Mutating a nanobody against an ANTAR domain-containing protein

The target, an ANTAR domain-containing protein from Alphaproteobacteria: MVDGLRKDRVKPILETTISRYRAFARLKAELEEARSQLEERKLLDRAKLILMKARNIDEQTAYGLIRRTAMNEKKRLVEIAQSIITAAELLR

The starting nanobody, our binder: QVQLVESGGGLVQAGGSLRLSCAASGSVSGIFDIGWYRQAPGKERELVAAILLGGGTTYYADSVKGRFTISRDNAKNTVYLQMNSLKPEDTAVYYCAAEVSSYSLIYWGQGTQVTVSS

The two are predicted to dock like this:
Amino acid sequence: MVDGLRKDRVKPILETTISRYRAFARLKAELEEARSQLEERKLLDRAKLILMKARNIDEQTAYGLIRRTAMNEKKRLVEIAQSIITAAELLR
Amino acid sequence: QVQLVESGGGLVQAGGSLRLSCAASGSVSGIFDIGWYRQAPGKERELVAAILLGGGTTYYADSVKGRFTISRDNAKNTVYLQMNSLKPEDTAVYYCAAEVSSYSLIYWGQGTQVTVSS
């Protein structure tokens, strides 16, 4: 016999534990997403700087070129950014 | 994961103004940039204006520079396109689109019709 353990006490404990696990899982997923976003922003910044220097254009023009190229090629911004970085490395 | 709803389209005379709204909901913290695109009948969809959410850098197509302004209200997760000095050639369905991090897709709104009469 398990004194102090009633059915009405077990259900709230389980629900609280599951809720806390789900909250932790959401926070972990948000952290991983933020880290990925930071890496992608770094790639875009590098690609913009490469274009600005190579073509003597301002940041707005470099962003526009990347955004238009991504649309026209049906690719993500970061894919175009990575291609620019790779091409610049190969041309050195 | 992201839903976009455009509003503000309609019929306006040449020289007039409209303000389009793109309301974003869902997992909006992951949005990388938001852009406005337009497609006239028989033509390809074209980029009109875009805004990078990280630094606020904007881009405008040459055909709309000086007439259109893109802006964002972070508190409402809404991006606006203020369209001034409208011309009949601005007639199109206008779409907003959001690009989310490399592990997600580009999300499109349903579109809002803008018609500019002479």

The site is mostly helical. The target's Leu44, Tyr63, Met71 and Leu77 offer packing surfaces amid charged residues such as Glu40, Arg41, Asp45, Arg67, Arg68 and Arg76. The binder meets them with all three CDR loops and its framework residues Tyr37 and Leu47. Numbering is sequential along each chain, not by an antibody scheme.

All structures and outcomes here are computed predictions, and none comes from experiment. Each variant is built on and compared with the current lead, initially the starting nanobody.

1. Q: What does G54Y do in CDR2? A: It is superior by the score and becomes the current lead. Gly54 only grazes the target's Arg41, whereas Tyr54 packs against it and hydrogen-bonds to the target's Asp45. A ring with a polar tip seems to suit this charged pair, even though the binder's Tyr59 stops packing on the target's Arg68.

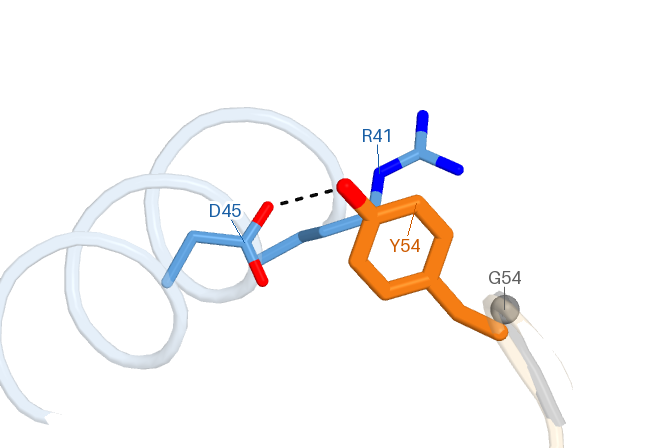
G54Y beside target Arg41 and Asp45, with the old side chain gray, the new one orange and target residues blue. Dashes in these pictures mark polar contacts in a single prediction; the text goes by what most predictions agree on, which may be fewer bonds.

2. Q: How does D33N, in CDR1, fare? A: The score rates it far inferior. Asp33 forms a salt bridge with the target's Arg67, hydrogen-bonds to its Tyr63 and packs on its Leu77. With Asn, the model finds no reliable binding pose. Since Asn is nearly the same shape, the missing negative charge is the likely cause.

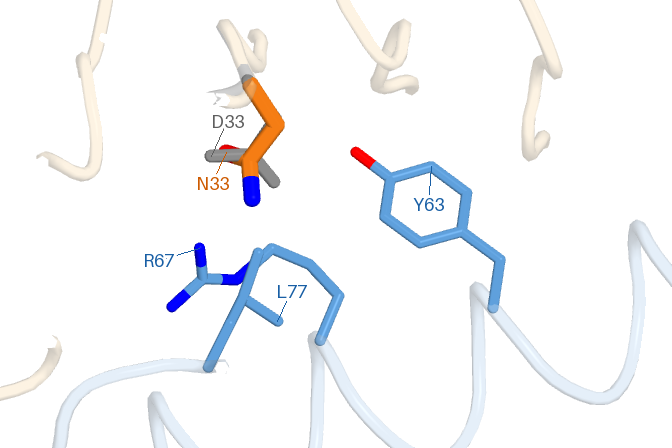
D33N overlaid on the lead's pose, with target Tyr63, Arg67 and Leu77.

3. Q: What comes of L52M in CDR2? A: This variant is far inferior by the score. Both Leu and Met pack on the target's Leu44 and Tyr63, so the contacts do not explain the drop. Perhaps branched Leu fits more snugly than flexible Met.

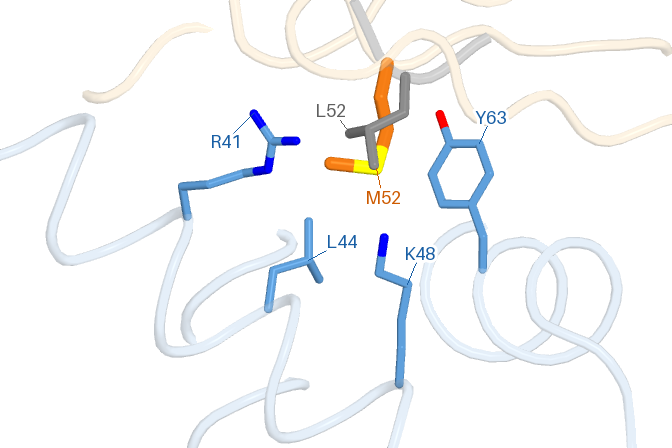
L52M near target Arg41, Leu44, Lys48 and Tyr63.

4. Q: What about T58F+E99Y, spanning CDR2 and CDR3? A: By the score it is far inferior, and its placement is uncertain. In the lead, Thr58 hydrogen-bonds to the target's Gln60. Glu99 pairs with the target's Arg67, packs on Arg76 and Leu77, and accepts a hydrogen bond from the Leu77 backbone. Lost charge or added bulk could be responsible, but neither mutation is tested alone.

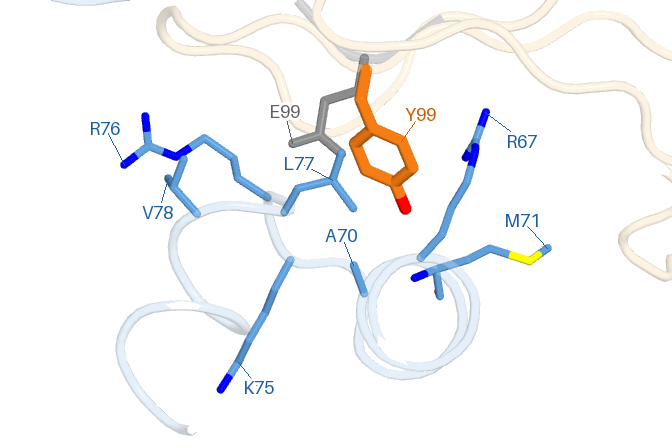
E99Y among target residues including Arg67, Arg76 and Leu77.

5. Q: How do the CDR1 neighbours respond to F32Y+D33F? A: The pair is far inferior by the score, with no dependable pose. In the lead, Phe32 lies against the target's Glu40 and Arg41. Removing the charge of the binder's Asp33 could account for the result, leaving Tyr32's effect unknown.

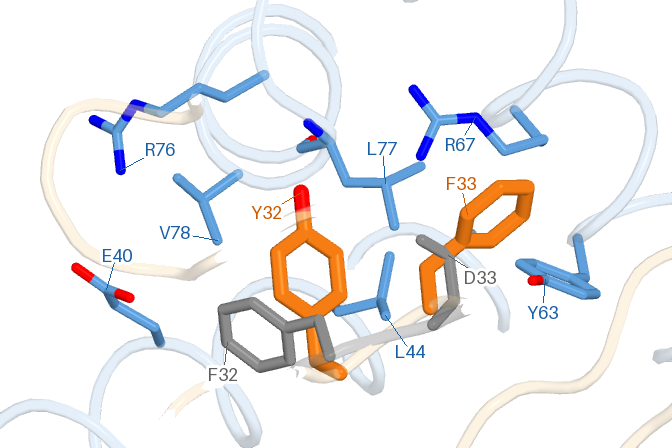
F32Y+D33F overlaid on the lead's pose, near target Glu40, Tyr63, Arg67 and Leu77.

6. Q: Where does S29G+D33Q+S101Y land? A: It scores as far inferior, and the model cannot place it with confidence. In the lead, Ser29 brushes the target's Gln37, and Ser101 in CDR3 hydrogen-bonds to the target's Glu40. The main suspect is Gln33, which cannot form a salt bridge, though the three effects are entangled.

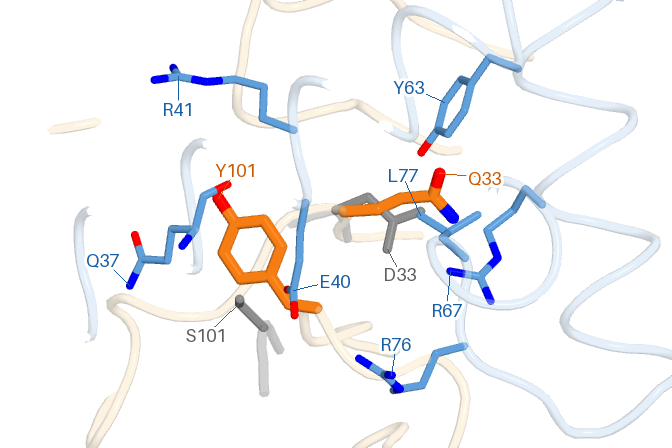
S101Y and D33Q overlaid on the lead's pose, near target Glu40, Arg41, Tyr63 and Arg67.

7. Q: What happens with Y54E+S101Y? A: It is inferior by the score. Glu54 gains a salt bridge to the target's Arg41 but gives up the hydrogen bond to Asp45, whose negative charge may repel it. Tyr101 trades serine's bond to the target's Glu40 for one to Arg41, and packs on Gln37, Glu40 and Arg41. Meanwhile the binder's Phe32 leaves Arg41. New contacts evidently need not add up to a gain.

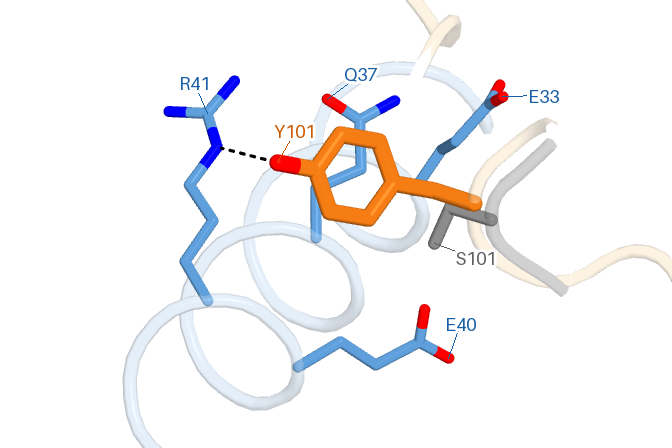
S101Y with target Glu33, Gln37, Glu40 and Arg41.

8. Q: What follows from Y54R+T58S+Y59H, all in CDR2? A: The score finds it far inferior. Arg54 loses the bond to the target's Asp45 and brings a positive charge close to the target's Arg41. Ser58 loses the bond to the target's Gln60. His59 keeps tyrosine's packing on the target's Tyr63 and Gly64 and its hydrogen bond to Arg68, so suspicion falls more on the other two mutations.

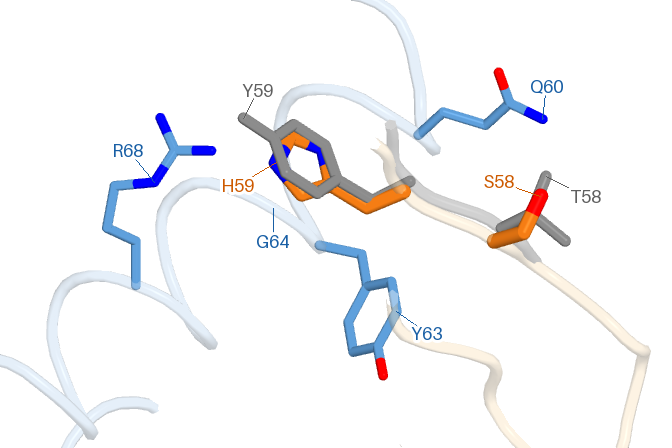
Y59H and T58S beside target Gln60, Tyr63, Gly64 and Arg68.

9. Q: And Y59R by itself? A: It is far inferior by the score, yielding no trustworthy pose. It replaces the ring lying on the target's Tyr63 and Gly64 with a flexible, positive side chain, which the target's nearby Arg67 and Arg68 plausibly repel.

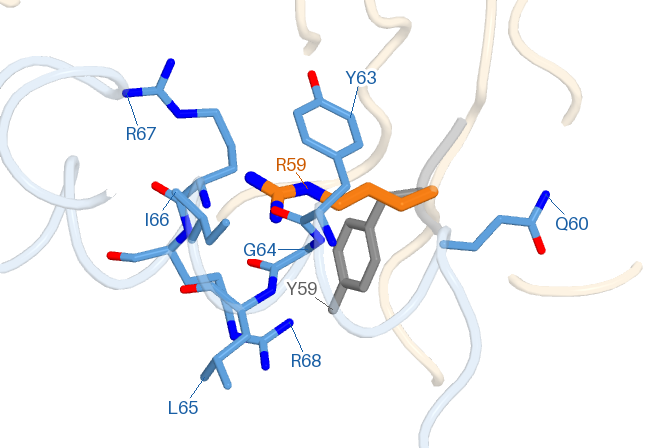
Y59R overlaid on the lead's pose, near target Tyr63, Gly64, Arg67 and Arg68.

10. Q: How does G30L+Y59D compare? A: By the score, it is far inferior. Asp59 still packs on the target's Tyr63 and Gly64 and forms a salt bridge with Arg68. Leu30 in CDR1 reaches the target's Glu33, and its backbone bonds to Gln37, while the binder's Ser101 lets go of the target's Glu40. These contacts offer no clear explanation. Losing tyrosine's broad ring or glycine's flexibility may matter.

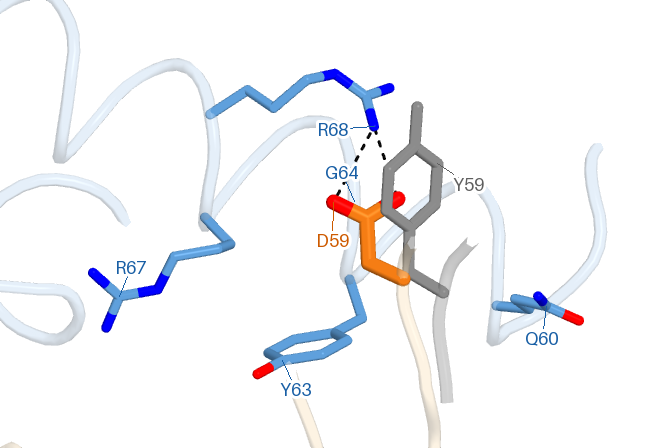
Y59D with target Gln60, Tyr63, Gly64, Arg67 and Arg68.

11. Q: What does L105P do in CDR3? A: The score is essentially unchanged, and the lead stands. Leu105 has no consistent target contact, and Pro only skims the target's Arg76. Nearby, the hydrogen bond to the target's Glu40 passes from the binder's Ser101 to its Ser102 backbone. This peripheral position appears to tolerate proline.

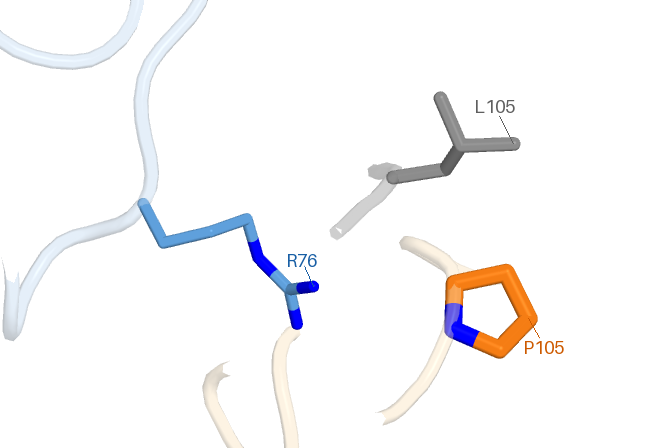
L105P near target Arg76.

12. Q: What is the effect of T57I in CDR2? A: It is level with the lead by the score and is not kept. Ile preserves the packing on the target's Glu59, Gln60 and Tyr63 but lacks threonine's hydrogen bond to Glu59. Both are beta-branched, suggesting that shape matters more here than the hydroxyl.

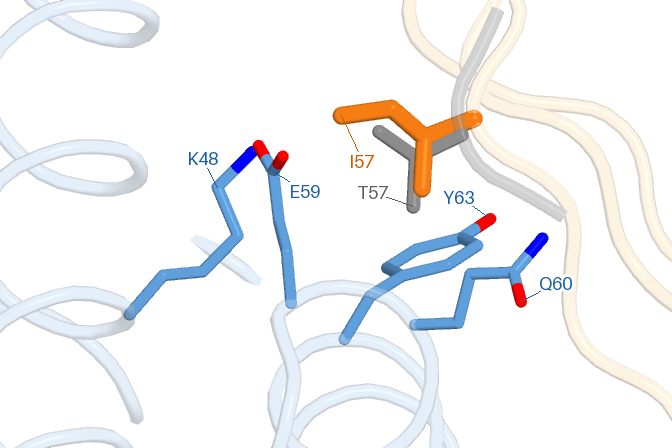
T57I with target Lys48, Glu59, Gln60 and Tyr63.

13. Q: How does D33M fare? A: The score judges it far inferior, and no convincing pose emerges. Met can supply packing, but cannot reproduce aspartate's bonds to the target's Arg67 and Tyr63. As with Asn, the result points to a need for charge.

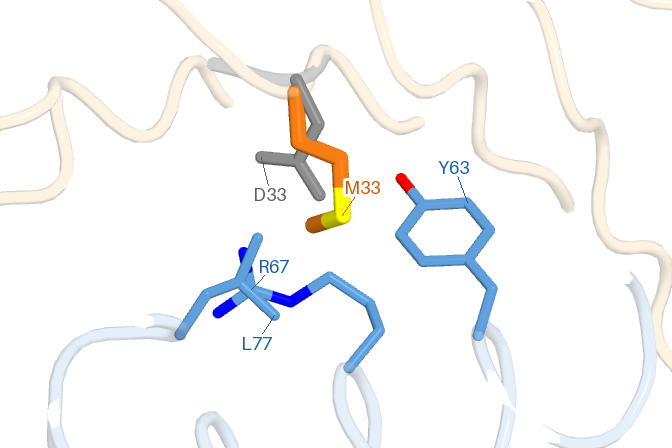
D33M overlaid on the lead's pose, with target Tyr63, Arg67 and Leu77.

14. Q: What results from I51R+Y54K in CDR2? A: This pair is far inferior by the score. Lys54 abandons the target's Arg41 and Asp45 and hydrogen-bonds to Gln37 instead, and the binder's Ser101 loses its bond to the target's Glu40. Position 51 hardly meets the target's Tyr63 as either Ile or Arg, so any harm there may arise within the nanobody.

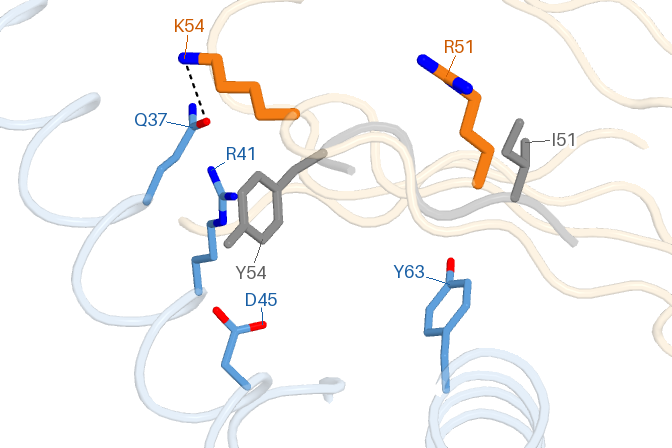
Y54K and I51R with target Gln37, Arg41, Asp45 and Tyr63.

15. Q: What about D33H+A50V+Y54S? A: It is far inferior by the score, with no credible placement. His33 removes the negative charge facing the target's Arg67, Val50 adds bulk where Ala packs on the target's Tyr63, and Ser54 removes the ring on the target's Arg41. The first might suffice, given the other results at position 33.

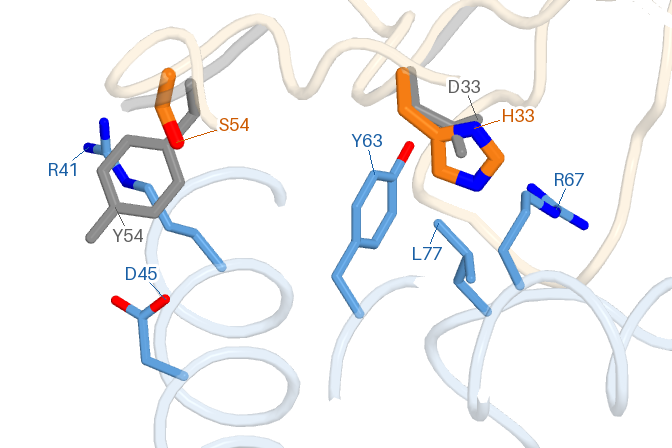
Y54S and D33H overlaid on the lead's pose, with target Arg41, Asp45, Tyr63, Arg67 and Leu77.

16. Q: Where does F32L+L105P+I106L land? A: The score rates it superior, so all three mutations join the current lead. Leu32 only grazes the target's Glu40, where Phe packed on Glu40 and Arg41. Pro105 makes no lasting contact, and Leu106, like Ile, just brushes the target's Arg67. The contacts do not explain the gain. L105P alone was neutral, so the other mutations, or the combination, may help the loops settle.

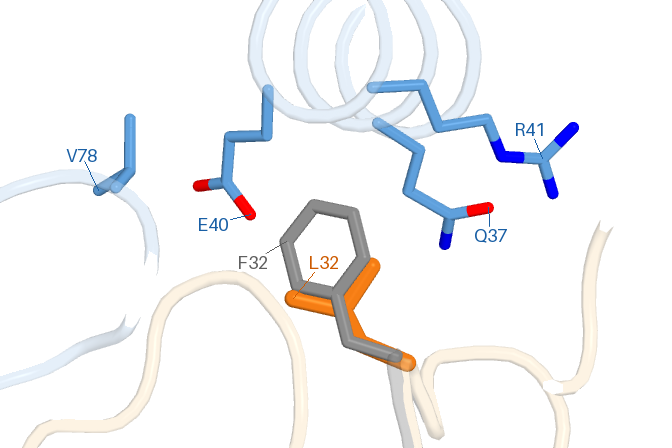
F32L near target Gln37, Glu40, Arg41 and Val78.

17. Q: What does E99D+S101R do in CDR3? A: It is superior by the score, and both mutations are kept. The shorter Asp99 retains glutamate's contacts, including those to the target's Arg67 and the Leu77 backbone, and adds a salt bridge to Arg76. Arg101 exchanges serine's hydrogen bond to the target's Glu40 for a salt bridge to Glu33, and packs on Ser36, Glu40 and Arg76. Better charge matching is a likely reason, though neither mutation can be credited alone.

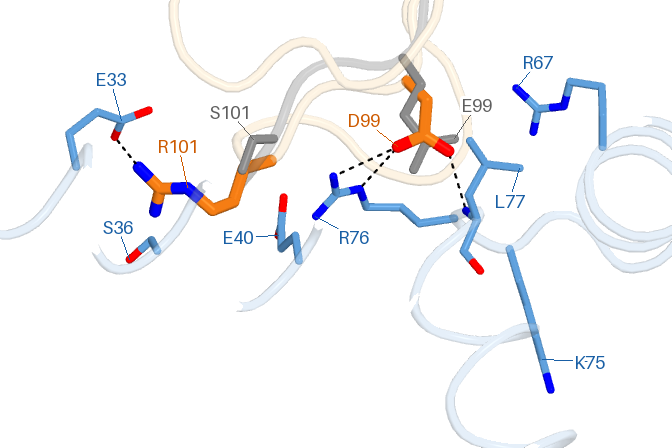
E99D+S101R with target Glu33, Ser36, Glu40, Arg67, Arg76 and Leu77.

The best design overall carries F32L+G54Y+E99D+S101R+L105P+I106L. It is far superior to the start by the score, and its interface is predicted with confidence.

Its sequence: QVQLVESGGGLVQAGGSLRLSCAASGSVSGILDIGWYRQAPGKERELVAAILLYGGTTYYADSVKGRFTISRDNAKNTVYLQMNSLKPEDTAVYYCAADVRSYSPLYWGQGTQVTVSS

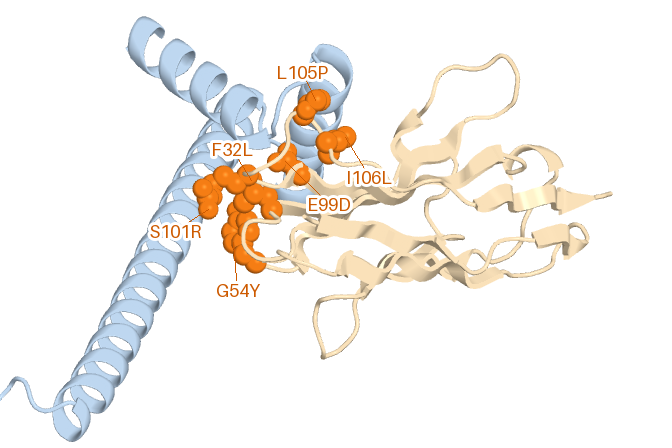
The final complex, with the target pale blue, the binder pale orange and side chains that differ from the start as orange spheres.

What does this target want from a binder? The predictions favor acidic side chains facing its Arg67 and Arg76: Asp at binder position 33 above all, and an acid at 99. Around the target's Leu44 and Tyr63, they favor Leu52 and Tyr59, the latter also bonding to the target's Arg68. Tyr54 suits the target's Arg41 and Asp45, and Arg101, tested together with Asp99, reaches its Glu33. Binder position 57 accepts Thr or Ile, and 105 accepts Pro, which in the final design rests on the target's Lys74 and Lys75.

The predictions argue against removing the charge at binder position 33, or placing Met at 52 or Arg at 59. Charged residues at 54 also fare poorly, though they appear only alongside other mutations. An added salt bridge seems most promising when it preserves the packing and hydrogen bonds already in place.